# Side-chain substitutions in a minibinder against a LytTR family regulator

The target is a LytTR family transcriptional regulator from Spirochaetales, possibly a single domain of the full protein.

Target sequence: MKITINVEPSAAETSLLVTCKELTPQVEKLLAAIRILDKQITANKGDAVCLINLADVFYIEALERKTFIYTDKEVFDSEMKLYELEAALAQYNFVRVSKNTICSLSKIKTLKSEVDRKIKITMENGYQIIASRMYADELRKKLGV

Starting minibinder, 65 residues: QRPLSPEEGLRLMQLFSGRAMEANEAALRAAGYSEEERQRSQQRLYRELQRLRRQMYRALVRLNQ

Folding the sequences together gives this model.
């Protein structure tokens, strides 16, 4: 694979051009990985404004009129409301699982159907969320189950 | 020594809640409860843990004022 870097001080933004004979699955995986690494949201930790990679987000929670973003090891706060984040993240494999919680589908370890039409969600870091019937139905629809 | 921030408290409650639900499931399995009984107990525990998280968060906000 040939890699060429062109530094252009007048460039409005950094760009990537992939030239290939055909669009193979390996090329598609490369492009997907680059797009995930480029997707970030802002949040606060104390007085600091932080850029958080979407690939690192486990879930987002509204609690006491504030919004919190959870990664594996840290909790950040957001100025955005849960419904605003739901809309903004709809295309990025995030789903609302209760009135107060949005989960990353890519960080779910297991889903288990339970009595009362609920679903128990176990995240890859061991956190567990029980989705109520209404949100469990939406989750099943999004996952095609 | 400073009090925990509300965010630190939420992080710790996340860890505690996961351990508590895991321990409850294991205890119920060892005691021979049916799957339905275990699920209802876990759903009840989850609700209690969510209430406790809210109470702890409120207390930590007050303590840090």
């Amino acid at each position: 694979m040939k890699i060429t870097i062109n530094v252009e001080p007048s460039a409005a933004e950094t760009s990537l051009l992939v030239t290939c004979k055909e669009l193979t699955p390996q090329v598609e995986k490369l492009l997907a990985a680059i797009r995930i690494l480029d997707k970030q949201i802002t949040a606060n930790k104390g007085d600091a404004v932080c850029l958080i990679n979407l690939a690192d987000v486990f879930y987002i929670e509204a609690l006491e009129r504030k919004t919190f973003i959870y990664t594996d090891k840290e909790v950040f706060d957001s100025e955005m409301k849960l419904y605003e984040l739901e809309a903004a993240l709809a295309q990025y494999n995030f789903v609302r699982v209760s009135k107060n919680t949005i989960c990353s589908l890519s960080k779910i370890k297991t889903l288990k159907s339970e009595v009362d039409r609920k679903i128990k969600i176990t995240m890859e870091n061991g956190y567990q969320i029980i989705a109520s019937r209404m949100y469990a139905d939406e989750l099943r629809k999004k996952l095609g189950v | 020594q400073r009090p925990l921030s509300p965010e630190e408290g939420l992080r710790l409650m996340q860890l505690f809640s996961g351990r508590a639900m895991e321990a409850n499931e294991a205890a119920l399995r060892a005691a021979g409860y049916s799957e339905e009984e275990r699920q209802r107990s876990q759903q009840r525990l989850y609700r209690e843990l969510q209430r406790l998280r809210r109470q702890m968060y409120r207390a930590l906000v007050r303590l840090n004022q």

The binder lays two helices across a site built mostly of strands. Helix 1 meets the target's hydrophobic and aromatic residues L63, F68, Y70 and V75 and continues past Y127 and Q128. Helix 2 runs from the target's K112, V115 and D116, over I129 and I130, to the acidic E61 and E64.

No experiment stands behind the structures or binding outcomes described here; all are computed predictions. Each variant makes one substitution in the current lead, the best design up to that point.

## 1. E to I at position 35

The binder's E35, in helix 2, forms a salt bridge with the target's K112. Predicted affinity following the change to isoleucine turns out far lower, and the starting design remains the lead.

The variant cannot be placed on the target with confidence, so its contacts are unknown. Isoleucine has no charge to offer a lysine, which makes loss of the salt bridge a likely cause.

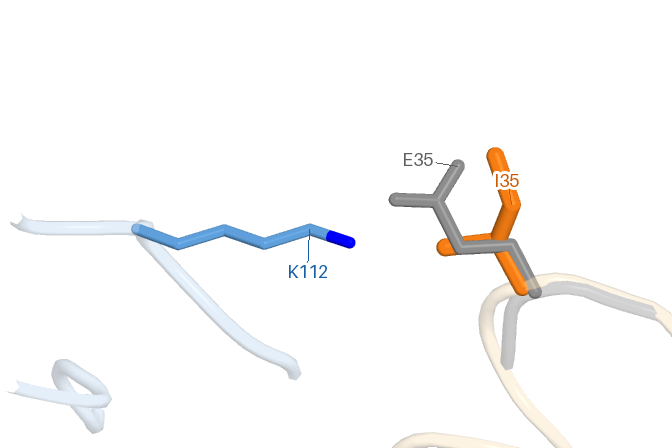
E to I at position 35, overlaid on the earlier design's pose, with the old side chain in gray, the new one in orange and the target's K112 in blue. These views use one predicted model apiece and draw its polar contacts as dashes; the description keeps to bonds found in a majority of the models.

## 2. E to Y at position 7

In helix 1, the binder's E7 rests against the target's F68 and V75, close to the like charge of D77. In the tyrosine variant, modelled recognition of the target is far better, and this becomes the current lead.

Y7 contacts the target's K45, G46, V75, F76 and D77, hydrogen bonding to D77 and the G46 backbone. The binder's S17 also gains contact with the target's Y127. Tyrosine probably helps by removing charge repulsion while supplying a broad ring and a hydroxyl that can both donate and accept hydrogen bonds.

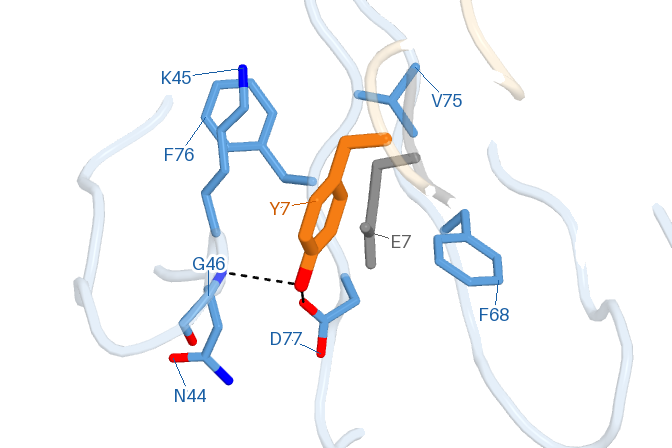
E to Y at position 7, with the target's K45, G46, F68, V75, F76 and D77.

## 3. E to N at position 22

The binder's E22, in helix 1, only grazes the target's Q128. The predicted consequence of placing asparagine here is preserved binding, and the lead stays as it is.

N22 hydrogen bonds to Q128, but the binder's R11 loses its bond to the target's D72 backbone, and the binder's S17 leaves the target's Y127. These changes may cancel, or each may be worth little.

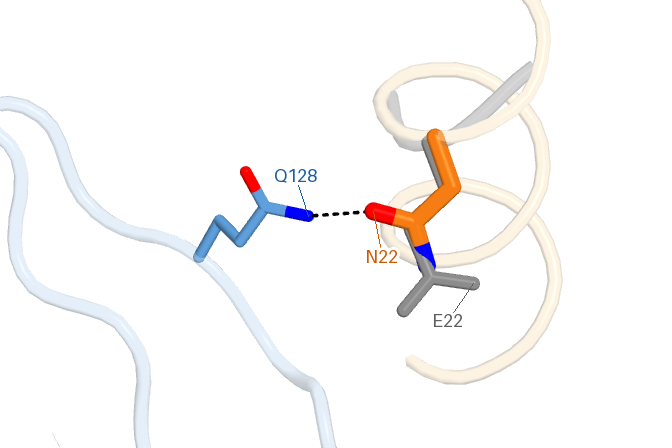
E to N at position 22, beside the target's Q128.

## 4. L to I at position 10

In the current lead, L10 of helix 1 nestles against the target's F68, Y70 and V75. As a result of the isoleucine substitution, computed affinity decreases, so leucine stays.

I10 keeps F68 and V75 but misses Y70. The binder's Y7 and R11 lose their hydrogen bonds to the target backbone at G46 and D72, and its S17 parts from the target's Y127. Isoleucine branches closer to the backbone than leucine, which may shift how the whole helix sits.

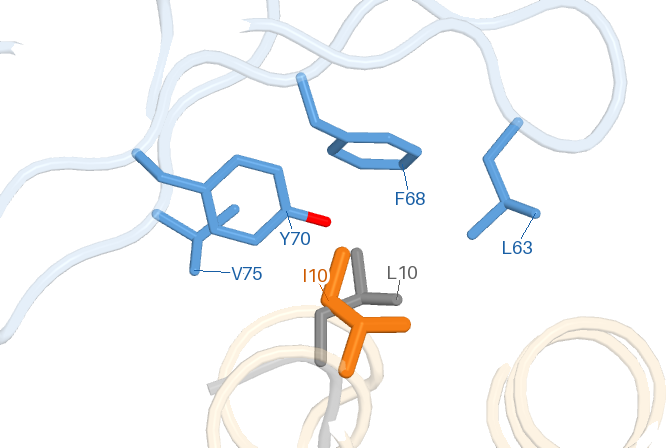
L to I at position 10, among the target's L63, F68, Y70 and V75.

## 5. G to I at position 18

The binder's G18, in helix 1, makes only glancing contact with the target's G126. With isoleucine here, predicted binding improves on the current lead, and the substitution is carried forward.

I18 lies against the target's G126 and Y127. Elsewhere, the binder's L10 and Q14 lose packing against the target's Y70 and Y59, respectively, and its Q50 loses a hydrogen bond to Y127. Filling the space beside glycine apparently outweighs these losses, and replacing so flexible a residue may also steady the helix.

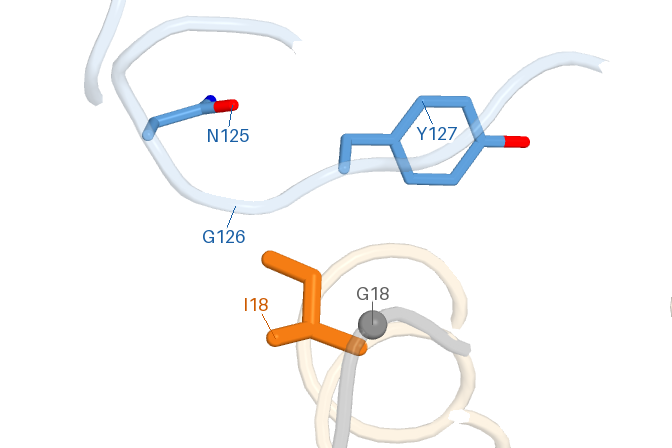
G to I at position 18, with the target's N125, G126 and Y127.

## 6. L to Y at position 10

The binder's L10 now touches the target's F68 and V75. The tyrosine variant is one to drop: it is predicted to bind far worse.

Y10 retains only F68. A long, rigid ring with a polar tip probably fits this hydrophobic patch badly. Together with the isoleucine result, this suggests that the position depends on leucine's particular shape.

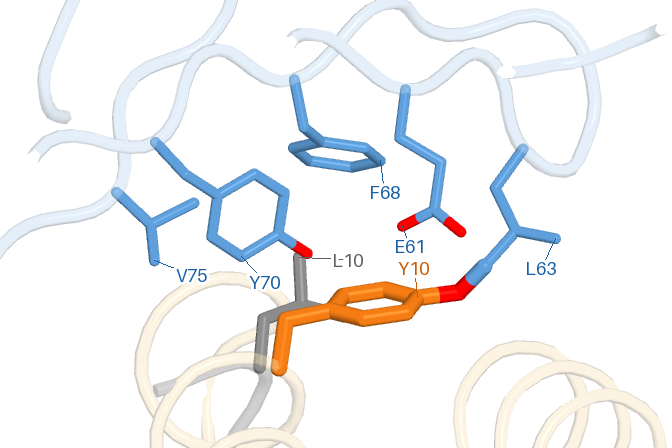
L to Y at position 10, among the target's E61, L63, F68, Y70 and V75.

## 7. Q to V at position 50

Q50, in helix 2 of the current lead, has no persistent partner on the target. Modelled affinity following the change to valine turns out essentially unchanged, and glutamine is retained.

V50 finds no lasting contact either, so the substitution seems to give the interface nothing and take nothing away.

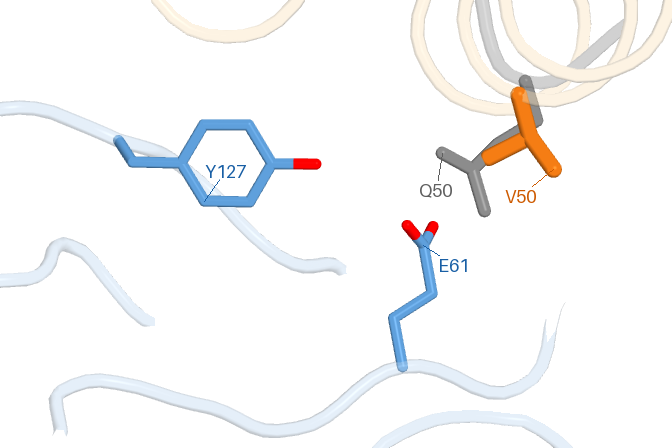
Q to V at position 50, with the target's E61 and Y127.

## 8. E to D at position 36

The binder's E36, in helix 2, leans on the target's V115. In the aspartate variant, predicted recognition is intact, and the lead does not change.

D36 still reaches V115. This contact apparently does not need the extra methylene group of glutamate.

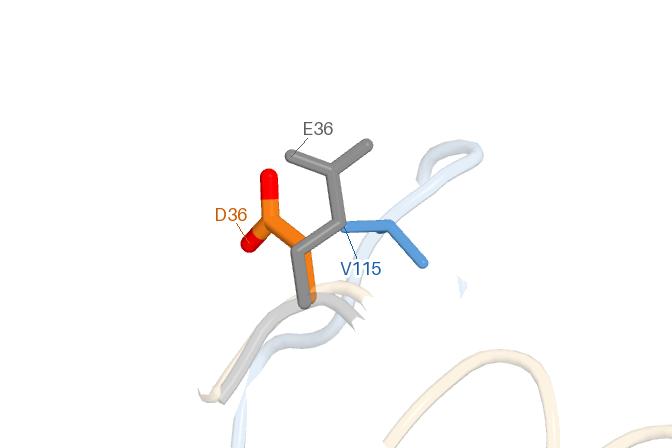
E to D at position 36, beside the target's V115.

## 9. R to Y at position 11

The binder's R11, in helix 1, lies along the target's K73 and hydrogen bonds to the backbone of D72 and K73. The computed consequence of substituting tyrosine is much the same binding, so the lead keeps arginine.

Y11 holds the K73 contact without the backbone bonds. Meanwhile, the binder's L10 regains the target's Y70, and its Q14 settles against the target's Y59 and hydrogen bonds to N125. The gains plausibly balance the losses.

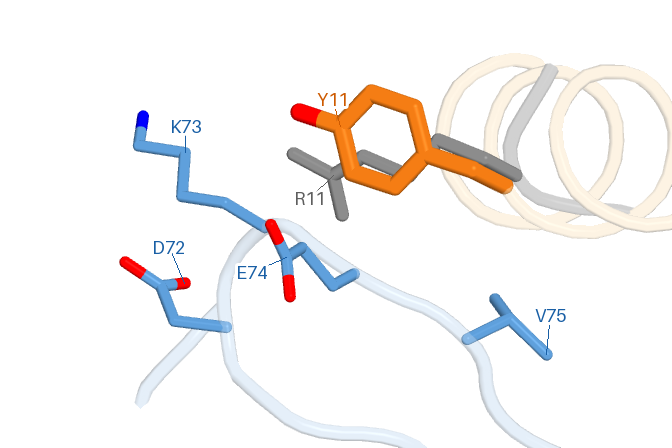
R to Y at position 11, with the target's D72, K73, E74 and V75.

## 10. R to P at position 40

In helix 2, the binder's R40 touches the target's V115 and forms a salt bridge with D116. As a result of the proline substitution, predicted affinity decreases, and the variant is set aside.

P40 makes no sustained contact, and the binder's Q43 loses its hydrogen bond to the V115 backbone, although its E35 gains packing against the target's K112. Proline removes the charge and lacks the backbone NH that a helix uses, so both lost contacts and local distortion may contribute.

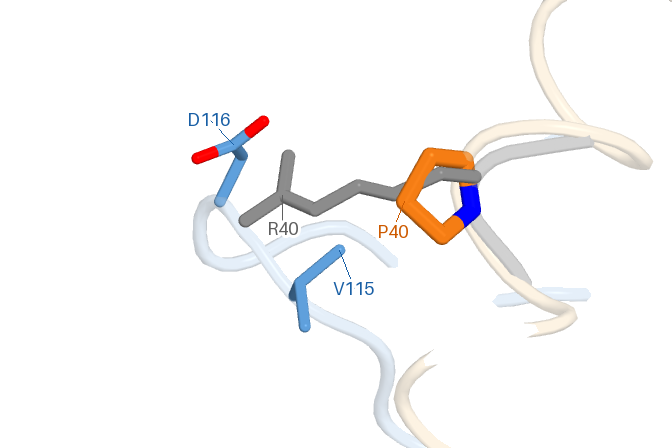
R to P at position 40, with the target's V115 and D116.

## 11. R to K at position 53

The binder's R53, in helix 2, forms a salt bridge with the target's E61 and a hydrogen bond with Y127. With lysine, modelled binding is an improvement on the current lead, and this variant takes its place.

K53 keeps the salt bridge and lies against the target's E61 and L63, while the binder's Q50 now hydrogen bonds to the target's Y127. The slimmer lysine may fit more closely while preserving the charge and leaving room for Q50.

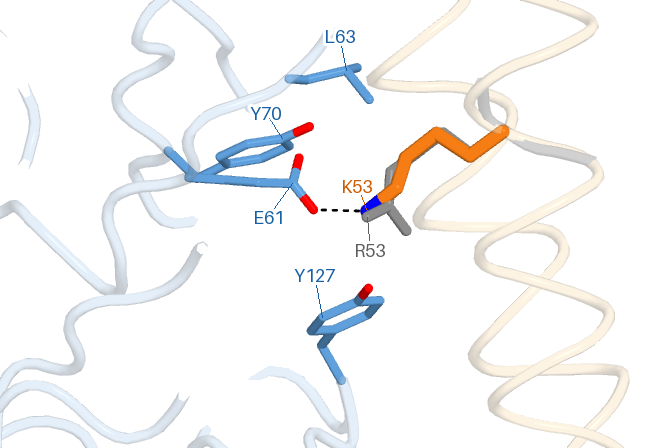
R to K at position 53, among the target's E61, L63, Y70 and Y127.

## 12. Y to F at position 46

The binder's Y46, in helix 2, covers the target's I129 and I130. Computed affinity following the change to phenylalanine turns out about the same, and tyrosine stays.

F46 covers the same isoleucines. The ring therefore seems to provide the contact, with little help from the hydroxyl.

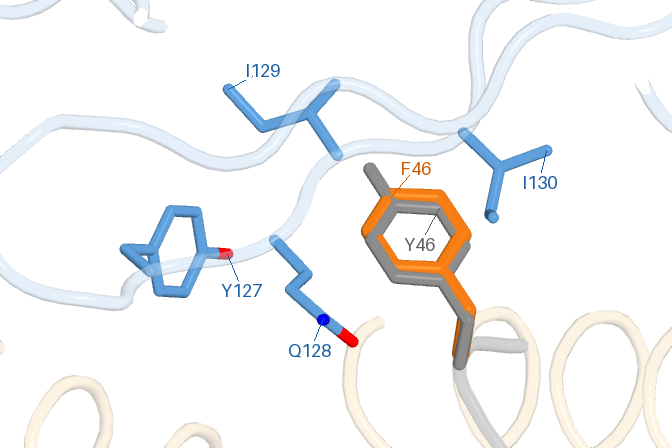
Y to F at position 46, with the target's Y127, Q128, I129 and I130.

## 13. Y to L at position 57

Toward the end of helix 2, the binder's Y57 sits against the target's L63, E64 and F68. In the leucine variant, modelled recognition is intact, and the lead is unchanged.

L57 touches the same residues, suggesting that a sizeable hydrophobic side chain suffices here whether or not it is aromatic.

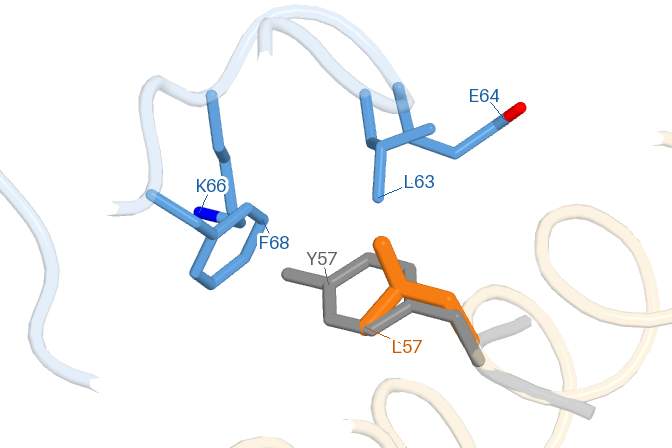
Y to L at position 57, with the target's L63, E64, K66 and F68.

## 14. R to Y at position 11, with K53 present

In the lead that carries K53, the binder's R11 still contacts the target's K73 and bonds to the D72 and K73 backbone. The predicted consequence of tyrosine is again preserved binding, and arginine remains.

As before, Y11 keeps only its packing against K73, while the binder's L10 gains the target's Y70 and its Q14 gains interactions with the target's Y59 and N125. The trade appears indifferent to whether binder position 53 holds arginine or lysine.

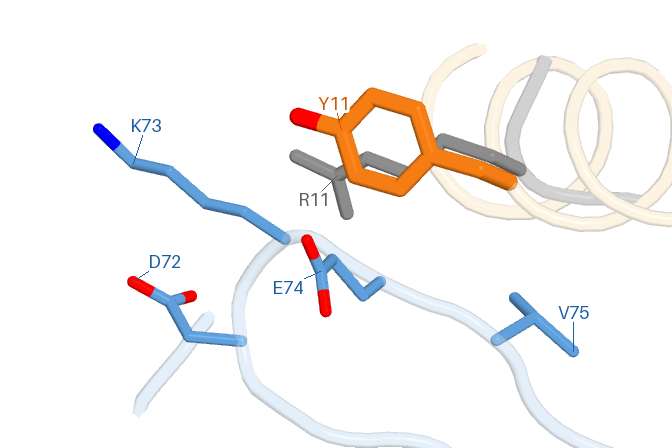
R to Y at position 11, beside the target's D72, K73, E74 and V75.

## 15. K to E at position 53

The binder's K53 pairs with the charge of the target's E61 and rests against both E61 and L63. As a result of the glutamate substitution, predicted affinity falls sharply, so lysine is kept.

No reliable bound arrangement emerges for this variant. The likely cause is that an acid facing E61 turns attraction into repulsion, consistent with both positively charged residues faring much better here.

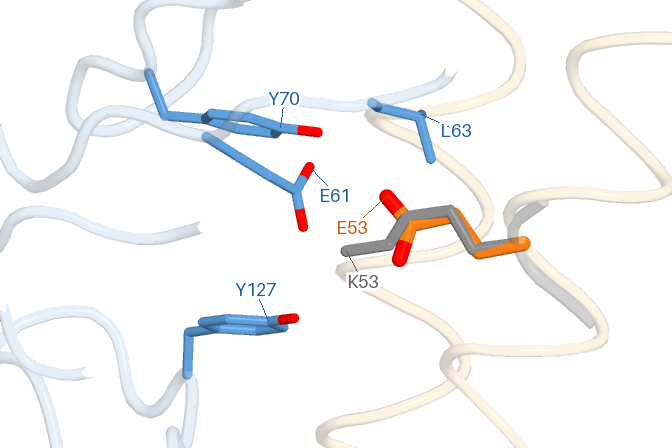
K to E at position 53, overlaid on the earlier design's pose, with the target's E61, L63, Y70 and Y127.

## 16. E to D at position 35

The binder's E35 still forms its salt bridge with the target's K112. With aspartate, computed binding shows little change from the current lead, which keeps glutamate.

D35 maintains the salt bridge. Set beside the large predicted loss with isoleucine, this suggests that negative charge matters here more than side-chain length.

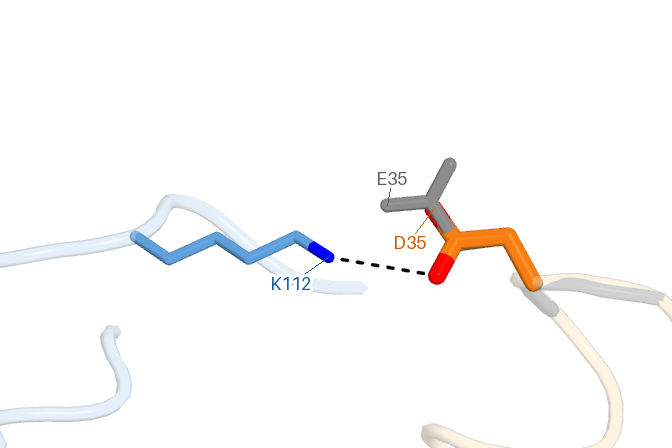
E to D at position 35, beside the target's K112.

## The final design

The best design overall carries E to Y at position 7, G to I at position 18 and R to K at position 53. It is predicted to bind far better than the start, and its interface is modelled with confidence.

Final sequence: QRPLSPYEGLRLMQLFSIRAMEANEAALRAAGYSEEERQRSQQRLYRELQRLKRQMYRALVRLNQ

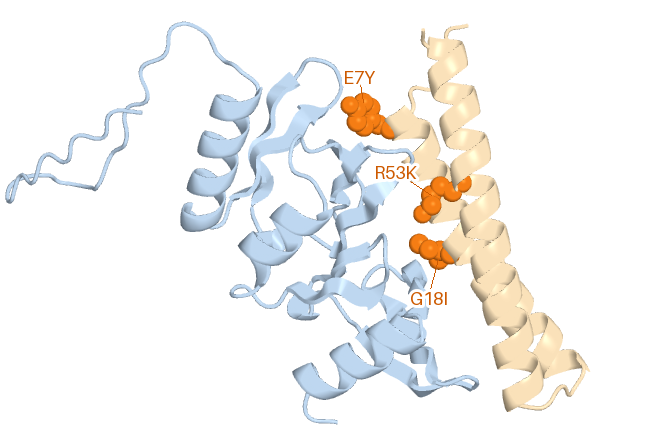
The final complex, with the target in pale blue, the binder in pale orange and the side chains that differ from the start as orange spheres.

## What this target wants from a binder

On helix 1, the predictions favor well-fitted packing. Binder position 7 does far better with tyrosine than with glutamate beside the target's G46 and D77. Position 10 prefers leucine against the target's F68 and V75, and position 18 benefits from the hydrophobic bulk of isoleucine over the target's G126 and Y127.

On helix 2, they favor complementary charges: either acid at position 35 for the target's K112, and a positive residue at position 53, preferably lysine, for the target's E61. Arginine at position 40 suits the target's D116, though it is compared only with proline. Binder positions 46 and 57 supply hydrophobic contact and accept phenylalanine and leucine, respectively, while the substitutions tried at 11, 22, 36 and 50 make little difference.

The predictions argue against isoleucine or tyrosine at binder position 10, a hydrophobic replacement for the acid at 35, proline within the helix at 40, and a negative charge at 53.